The surface this nanobody covered on its target, a winged helix DNA-binding domain-containing protein, had two parts: a helical face and, beside it, a pair of strands joined by a short loop. Every structure and every effect on binding below came from a computational prediction, with nothing measured.

Target sequence: MYNELDPVLSTPVRLAVVSALIKMKQADFSYLMEITKTTQGNLSHQLKKLNEAEYIEVIKTFKGNYPHTICKLTAKGRKAFEKYVEDIKKYLHL

Starting nanobody: QVQLQESGGGLVQAGGSLRLSCAASGRTFGIDFMGWYRQAPGKERELVATILRDGNARYADSVRGRFTIARDNAKNTVYLQMNSLNPEDTAVYYCNAIDDPYGGVYYTHYWGQGTQVTVSS

Folding the sequences together gives this model.
């Protein structure tokens, strides 16, 4: 049975961000730019969508003595990604 | 969209104190970080202190223990109390505010005009 894929995760940029955060403790904007190869404006927009869905958490902190902003995957985001993987397996005949 | 107005700079003898103030106006609700940077003649602009909306702060090593940053969120104002000043503290001090929800680098920093602090020996 072909379950509907999570619309929040069904864009290349949002899927890539969440997929990277599965493996990583945290990521900053610069790293996410590097791995998604999208524009700054689009990445900011997509992170907003992930944040509104509560799939990521945005944390204001410091790197050394300087301002720093990082993203982390929430428990809800992790569960959503795991379900997405199971659902897409049917589409891929896995 | 955010304007920053510094005050409190001036001339002071070594060992003295000054208190800088910076009031933010405009669309200030998204500002998470406020802080102070300084630039001495012939040097690059450097961080002095920065403070989060919740009061957590960080200081450059050169000012730790002598300078205190504080923030009044109701007034959108940040303060820098500078004690035990020495001639090496002579610089233009700039107020800074950061409004960037995800840590992007595009048009996320606001700066004041700067206020001169001069410490005579």
């Amino acid at each position: 049975m072909y379950n509907e894929l999570d619309p929040v995760l069904s864009t290349p940029v949002r899927l890539a961000v969440v997929s990277a955060l599965i493996k990583m403790k945290q990521a900053d904007f610069s790293y996410l730019m590097e791995i998604t190869k999208t524009t700054q404006g689009n990445l900011s927009h997509q992170l907003k969508k992930l944040n509104e869905a509560e799939y990521i958490e945005v944390i204001k902190t410091f790197k050394g003595n300087y301002p720093h902003t990082i993203c982390k995957l929430t428990a809800k985001g992790r569960k959503a990604f795991e379900k997405y993987v199971e659902d897409i397996k049917k589409y891929l005949h896995l | 969209q955010v304007q920053l107005q510094e005050s409190g700079g001036g001339l002071v003898q070594a060992g003295g104190s000054l208190r800088l103030s910076c009031a933010a106006s405009g669309r200030t609700f998204g500002i998470d970080f406020m802080g102070w940077y300084r630039q001495a003649p012939g040097k690059e602009r450097e961080l002095v202190a920065t403070i989060l909306r919740d009061g957590n702060a960080r200081y450059a090593d050169s000012v730790r223990g002598r300078f205190t940053i504080a923030r009044d969120n109701a007034k959108n104002t940040v303060y820098l109390q500078m004690n035990s000043l020495n001639p090496e503290d002579t610089a233009v001090y700039y107020c800074n505010a950061i409004d960037d929800p995800y840590g992007g680098v595009y048009y996320t920093h606001y700066w004041g005009q700067g206020t001169q602090v001069t410490v005579s020996s």

Numbering is sequential along each chain, without an antibody scheme. Initially, the binder's CDR1, CDR2 and framework Leu47 lay against the target's strands and loop, from Lys60 to Pro67, while CDR3 reached across to the helices. Each variant was compared with its parent sequence, the best design up to that point.

## Variant 1

Tyr102Gly and Gly104Val changed CDR3. Tyr102 had rested against target Phe29, Leu47, Lys48, Asn51 and Val58, while Gly104 grazed Phe29. The predicted verdict on binding was strongly unfavorable. The binder shifted, Gly102 only brushed target Lys48, and Val104 met target Leu47. A small valine probably could not replace the ring's broad contact.

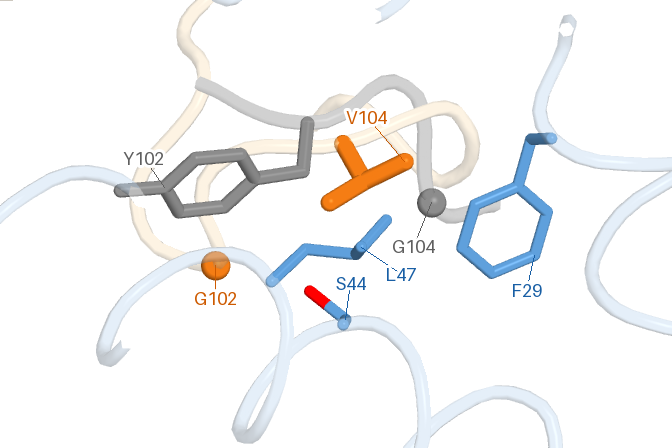
Tyr102Gly and Gly104Val near target Phe29, Ser44 and Leu47, with the old binder overlaid on the new pose, old side chains gray, new ones orange and target residues blue. In every panel, a dashed line is a polar contact in that particular model; the discussion ignores those that don't recur across predictions.

## Variant 2

Pro101Arg replaced a CDR3 proline whose backbone hydrogen-bonded to target Lys60. Predicted affinity went down. Arg101 only skimmed target Val58 and Lys60, and binder Tyr102 left target Phe29. In this sequence, the proline's rigidity may have helped position the loop.

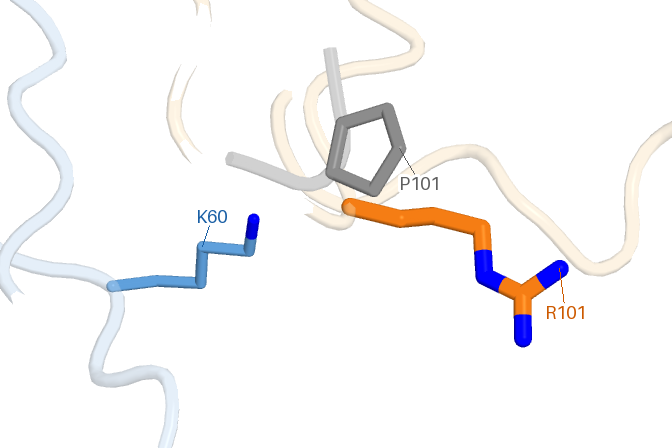
Pro101Arg beside target Lys60.

## Variant 3

Arg58Ile and Ile98Met altered a CDR2 residue lying on target Phe62 and Asn65 and a CDR3 residue touching target Pro67. Together they left the modelled hold much looser. The binder could not be placed reliably, so there were no trustworthy contacts to explain the loss.

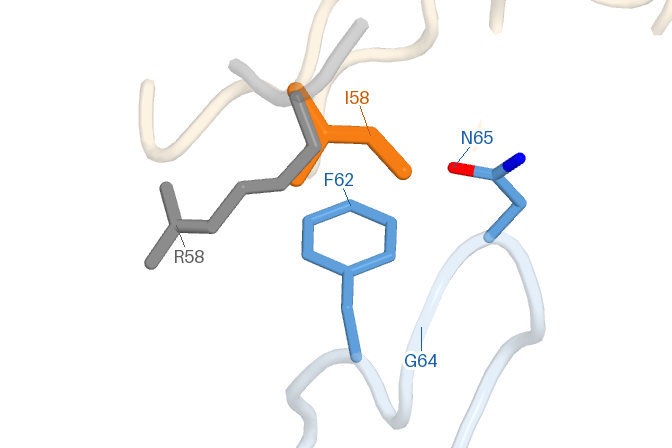
Arg58Ile with target Phe62, Gly64 and Asn65.

## Variant 4

Gly103Glu and Gly104Glu replaced glycines that lightly touched target Phe29, with Gly103 also near Thr69. Computed binding was worse. The glutamates merely grazed target Lys48 and Ser44, respectively, and binder residues 100 and 101 lost their backbone hydrogen bonds to target Lys60. Removing both flexible glycines may have distorted CDR3.

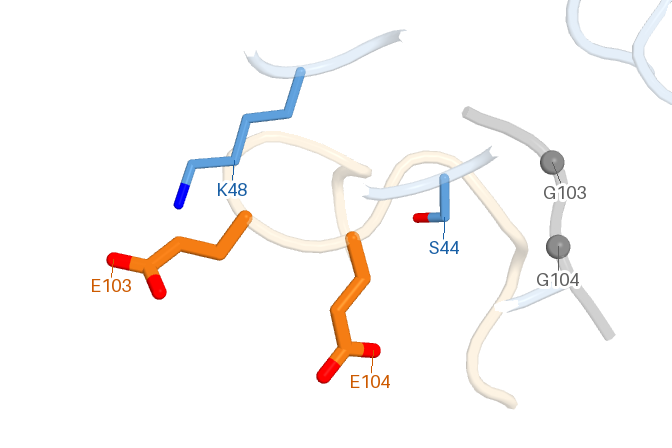
Gly103Glu and Gly104Glu near target Ser44 and Lys48, with the old binder overlaid on the new pose.

## Variant 5

Phe33Gly removed a CDR1 ring lying across target Lys60, Thr61, Phe62 and Pro67, and Arg58Trp changed the residue against target Phe62 and Asn65. This binder was predicted to stick far worse than its parent, and no dependable pose emerged. Losing the ring was a plausible cause, though the tryptophan could also have contributed.

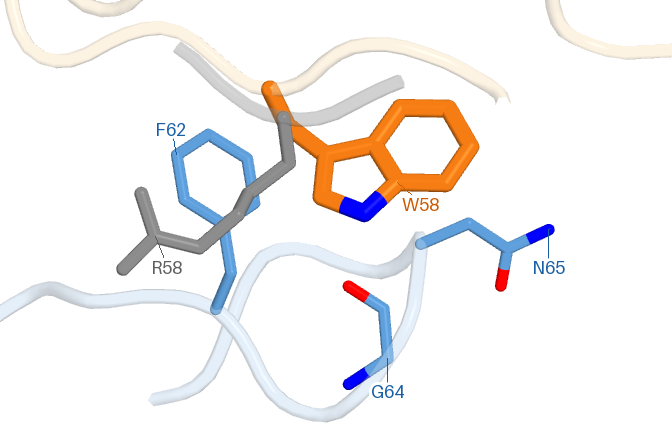
Arg58Trp with target Phe62, Gly64 and Asn65.

## Variant 6

Pro101Tyr, Gly103Trp, Gly104Asn and Val105Tyr rewrote much of CDR3. Pro101 had bonded to target Lys60, the glycines had brushed Phe29, and Val105 had grazed Gln40. The computed verdict was unfavorable. Trp103 settled on target Leu47, Lys48, Asn51 and Val58, and Tyr105 hydrogen-bonded to the backbone of target Pro67. However, binder Tyr102 lost much of its packing, suggesting that one ring had simply displaced another.

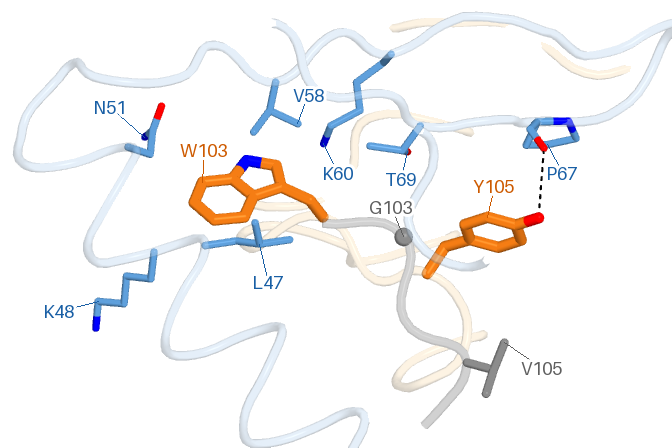
Gly103Trp and Val105Tyr with target Leu47, Lys48, Asn51, Val58, Lys60, Pro67 and Thr69, the old binder overlaid on the new pose.

## Variant 7

Asp100Trp and Val105Gln changed a residue whose backbone bonded to target Lys60 and another just touching target Gln40. Expected affinity fell. Trp100 met target Phe29 and hydrogen-bonded to Ser44, while Gln105 bonded to target Ser30. Those gains apparently did not offset binder Pro101 losing target Lys60 and Tyr102 losing target Phe29.

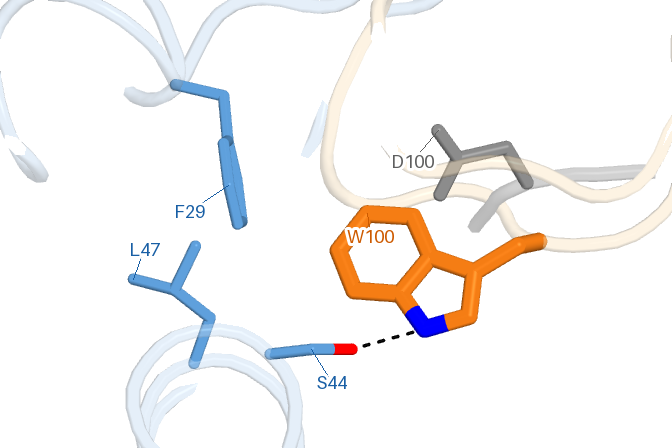
Asp100Trp with target Phe29, Ser44 and Leu47.

## Variant 8

Phe33Tyr, Pro101Arg, Val105Pro and Tyr107Arg came together. Phe33 had covered the target's strands, Pro101 had bonded to target Lys60, Val105 had skimmed target Gln40, and Tyr107 had no lasting contact. The predicted hold was tighter, and this became the parent sequence.

Tyr33 kept the ring's packing and added hydrogen bonds to the backbone of target Thr61 and His68, as its new hydroxyl allowed. Pro105 lay against target Phe29 and Gln40, Arg101 kept the Lys60 bond, and Arg107 made no steady contact. Tyr33 and Pro105 looked the likeliest contributors, since Pro101Arg alone had fared worse, but neither was added separately.

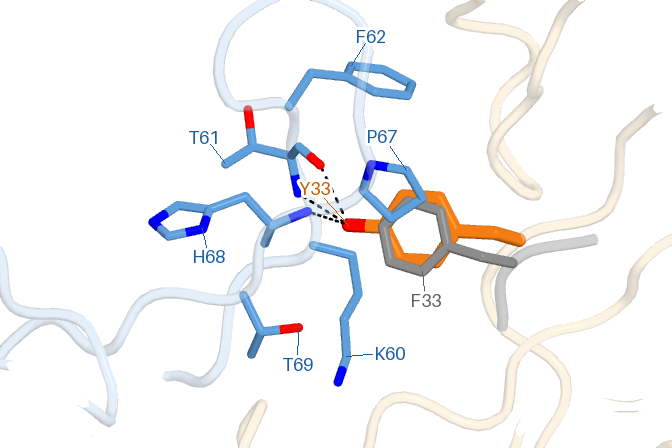
Phe33Tyr with target Lys60, Thr61, Phe62, Pro67, His68 and Thr69.

## Variant 9

Asp32Glu lengthened a CDR1 side chain that touched target Lys60 and formed a salt bridge with it. Modelled binding was worse. Glu32 still touched the lysine, but the salt bridge passed to binder Asp100, which lost its hydrogen bond to target Thr69. With the charge unchanged, aspartate's shorter reach probably mattered.

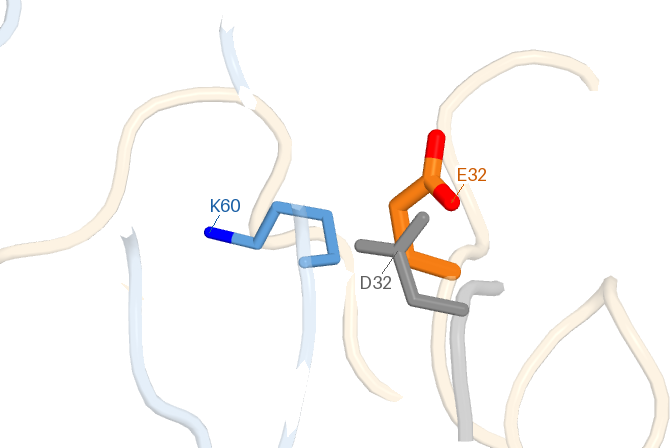
Asp32Glu beside target Lys60.

## Variant 10

Leu52Met changed a CDR2 residue resting on target Lys60 and Phe62, and Gly103His replaced a glycine brushing target Phe29 and Thr69. The binder was predicted to stick far worse than its parent. Met52 added contact with target Thr61, and His103 hydrogen-bonded to target Ser44, so the contacts did not explain the drop.

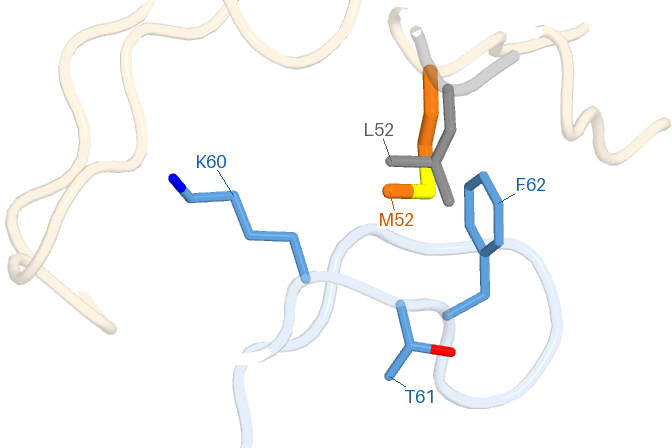
Leu52Met with target Lys60, Thr61 and Phe62.

## Variant 11

Tyr106Glu replaced a CDR3 ring that sat against target Gly41 and Ser44. The predicted verdict was favorable, and the mutation was carried forward. Glu106 hydrogen-bonded to target Ser44, although binder Tyr33 lost its packing on target Thr61. A carboxylate may have suited this polar spot better than a bulky ring.

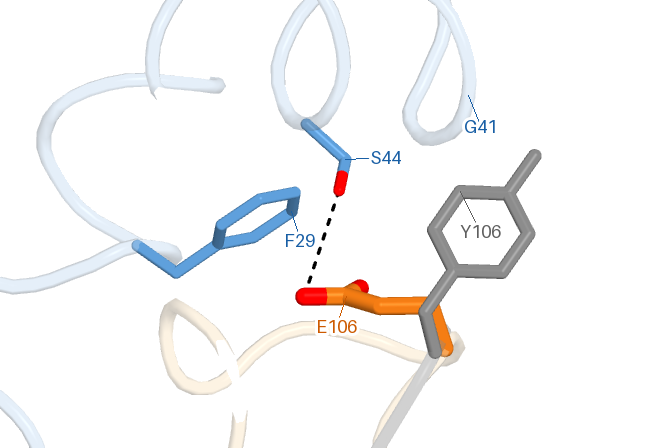
Tyr106Glu with target Phe29, Gly41 and Ser44.

## Variant 12

Tyr59Thr changed a CDR2 residue whose backbone bonded to target Asn65, and Gly104Glu replaced a glycine grazing target Phe29. Computed affinity went up, and both mutations joined the parent sequence.

Thr59 preserved the backbone bond. Glu104 lay along target Phe29 and Gln40 and took over the Ser44 hydrogen bond from binder Glu106, while Tyr102 regained target Phe29. Gly104Glu had been part of a loss in variant 4, so it may have needed Gly103 or Pro105 beside it, though Thr59 could also have helped here.

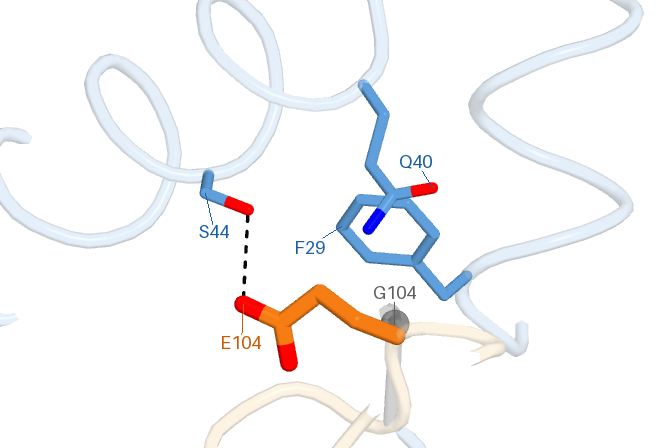
Gly104Glu with target Phe29, Gln40 and Ser44.

## Variant 13

Asp100Asn neutralized a residue hydrogen-bonded to target Thr69, and Tyr102Leu removed the ring on target Phe29, Leu47, Lys48 and Val58. They left the predicted hold much looser. Asn100 kept its Thr69 bond, but Leu102 packed only against target Lys48, and binder Arg101 and Glu104 lost their hydrogen bonds. Leucine was probably too small to span the patch, although the lost charge might also have counted.

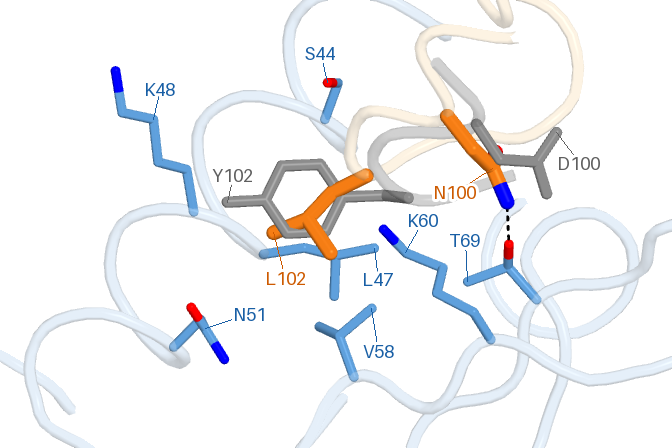
Tyr102Leu and Asp100Asn with target Ser44, Leu47, Lys48, Asn51, Val58, Lys60 and Thr69.

## Variant 14

Thr50Ile, Gly103Ala, Glu104Val and Pro105Gly were combined. Thr50 had touched target Phe62, while the other three lay near or on Phe29, with Glu104 also bonded to Ser44. Expected binding was far worse. Ile50 added target Pro67 and Ala103 met Phe29, but Val104 had no stable contact and Gly105 only a faint one. Losing the glutamate's bond and the proline's stiffness probably outweighed the added packing.

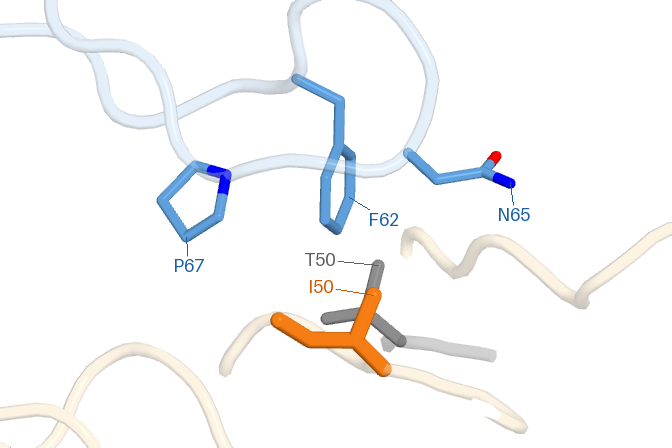
Thr50Ile with target Phe62, Asn65 and Pro67.

## Variant 15

Tyr33Val shrank the residue that covered target Lys60, Thr61, Phe62 and Pro67 and bonded to the strand backbone. This binder was predicted to stick worse than its parent. Val33 reached only target Pro67, and binder Thr59 and Ile98 lost their contacts too. The ring and its hydroxyl likely helped seat the neighboring residues as well.

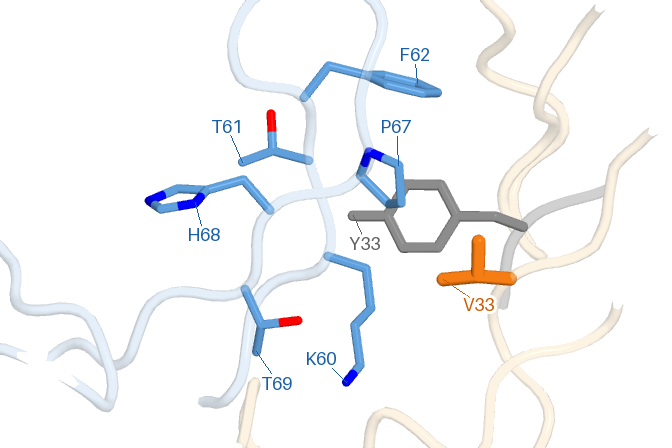
Tyr33Val with target Lys60, Thr61, Phe62, Pro67, His68 and Thr69.

## Variant 16

Leu52Met and Pro105Val changed the leucine on target Lys60 and Phe62 and the proline on target Phe29. The modelled verdict was strongly unfavorable. Met52 kept the leucine's partners, but Val105 just grazed target Gln40, and binder Tyr102 and Glu104 both left target Phe29. That pointed toward a disturbed CDR3, without clearing the methionine.

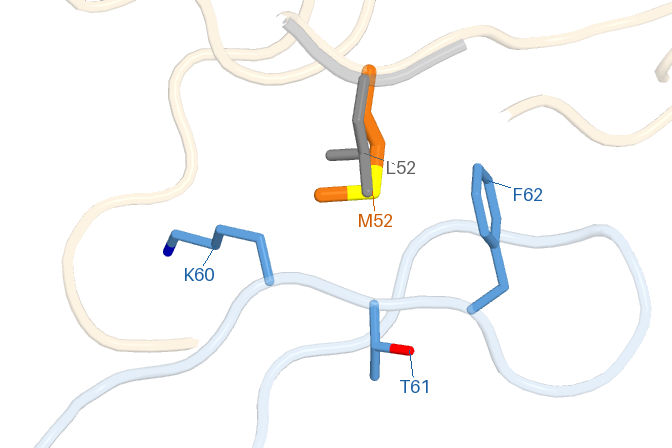
Leu52Met with target Lys60, Thr61 and Phe62.

## Variant 17

Asp32Ser, Tyr33Ile, Asp100Tyr and Gly103Ile replaced, respectively, the salt bridge partner of target Lys60, the ring on the strands, the residue bonded to target Thr69 and a glycine near target Phe29. Predicted affinity dropped sharply, and the binder's position was too uncertain to interpret. Several anchors had gone at once, so none could be singled out.

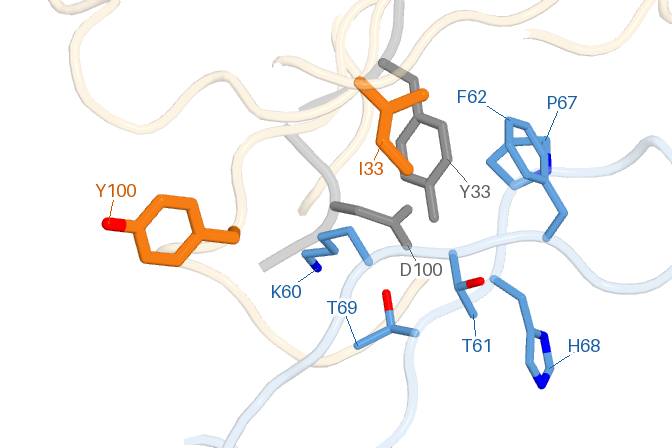
Tyr33Ile and Asp100Tyr with target Lys60, Thr61, Phe62, Pro67, His68 and Thr69.

## Variant 18

Pro105Val, on its own, replaced the proline resting on target Phe29. It left the computed hold much looser. Val105 packed against target Phe29 and Gln40, yet binder Glu104 lost both of those contacts and gave its Ser44 bond back to Glu106. Proline's value therefore seemed to lie in shaping the loop for its neighbor. This mutation alone could also have accounted for variant 16.

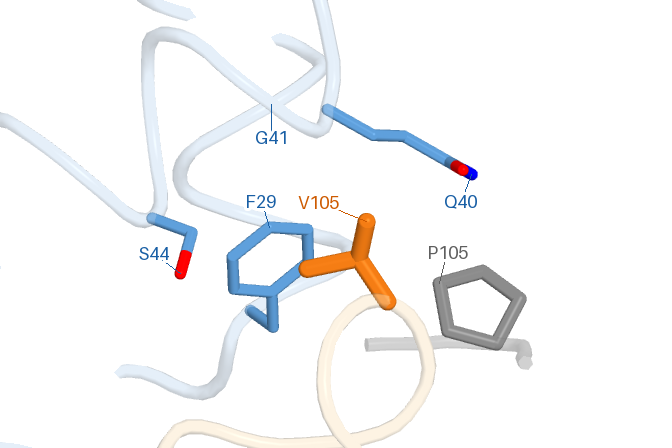
Pro105Val with target Phe29, Gln40, Gly41 and Ser44, the old binder overlaid on the new pose.

## What the target wanted

Variant 12 was the best design overall, with a confidently modelled interface and far better predicted binding than the start. It carried Phe33Tyr, Tyr59Thr, Pro101Arg, Gly104Glu, Val105Pro, Tyr106Glu and Tyr107Arg.

Final sequence: QVQLQESGGGLVQAGGSLRLSCAASGRTFGIDYMGWYRQAPGKERELVATILRDGNARTADSVRGRFTIARDNAKNTVYLQMNSLNPEDTAVYYCNAIDDRYGEPERTHYWGQGTQVTVSS

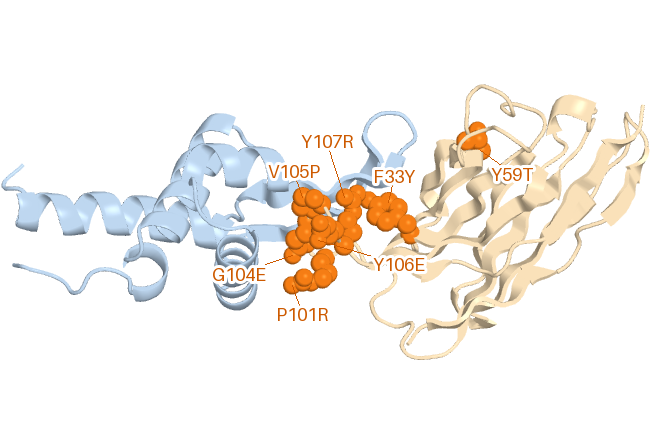
The final complex, with the target pale blue, the binder pale orange and side chains differing from the start as orange spheres.

On the target's strands, the predictions favored a short acid at binder position 32 for Lys60, and a tyrosine at 33 to cover Lys60 through Phe62 and Pro67 while bonding to the backbone. Binder Leu52 and Arg58 stayed against target Phe62, and Asp100 bonded to target Thr69. Their replacements appeared only in losing combinations, which was weaker evidence.

On the helical side, the predictions favored a large aromatic at binder position 102, spanning target Phe29, Leu47, Lys48 and Val58. They also favored a glutamate within reach of target Ser44, at 106 or 104, with Pro105 apparently holding 104 in place. Every variant that replaced Gly103 lost, though always alongside other mutations.

The changes to avoid were shrinking the rings at 33 and 102, lengthening Asp32 and giving up Pro105. Bulkier CDR3 residues often made new contacts, but tended to lose out when they disturbed the existing ones.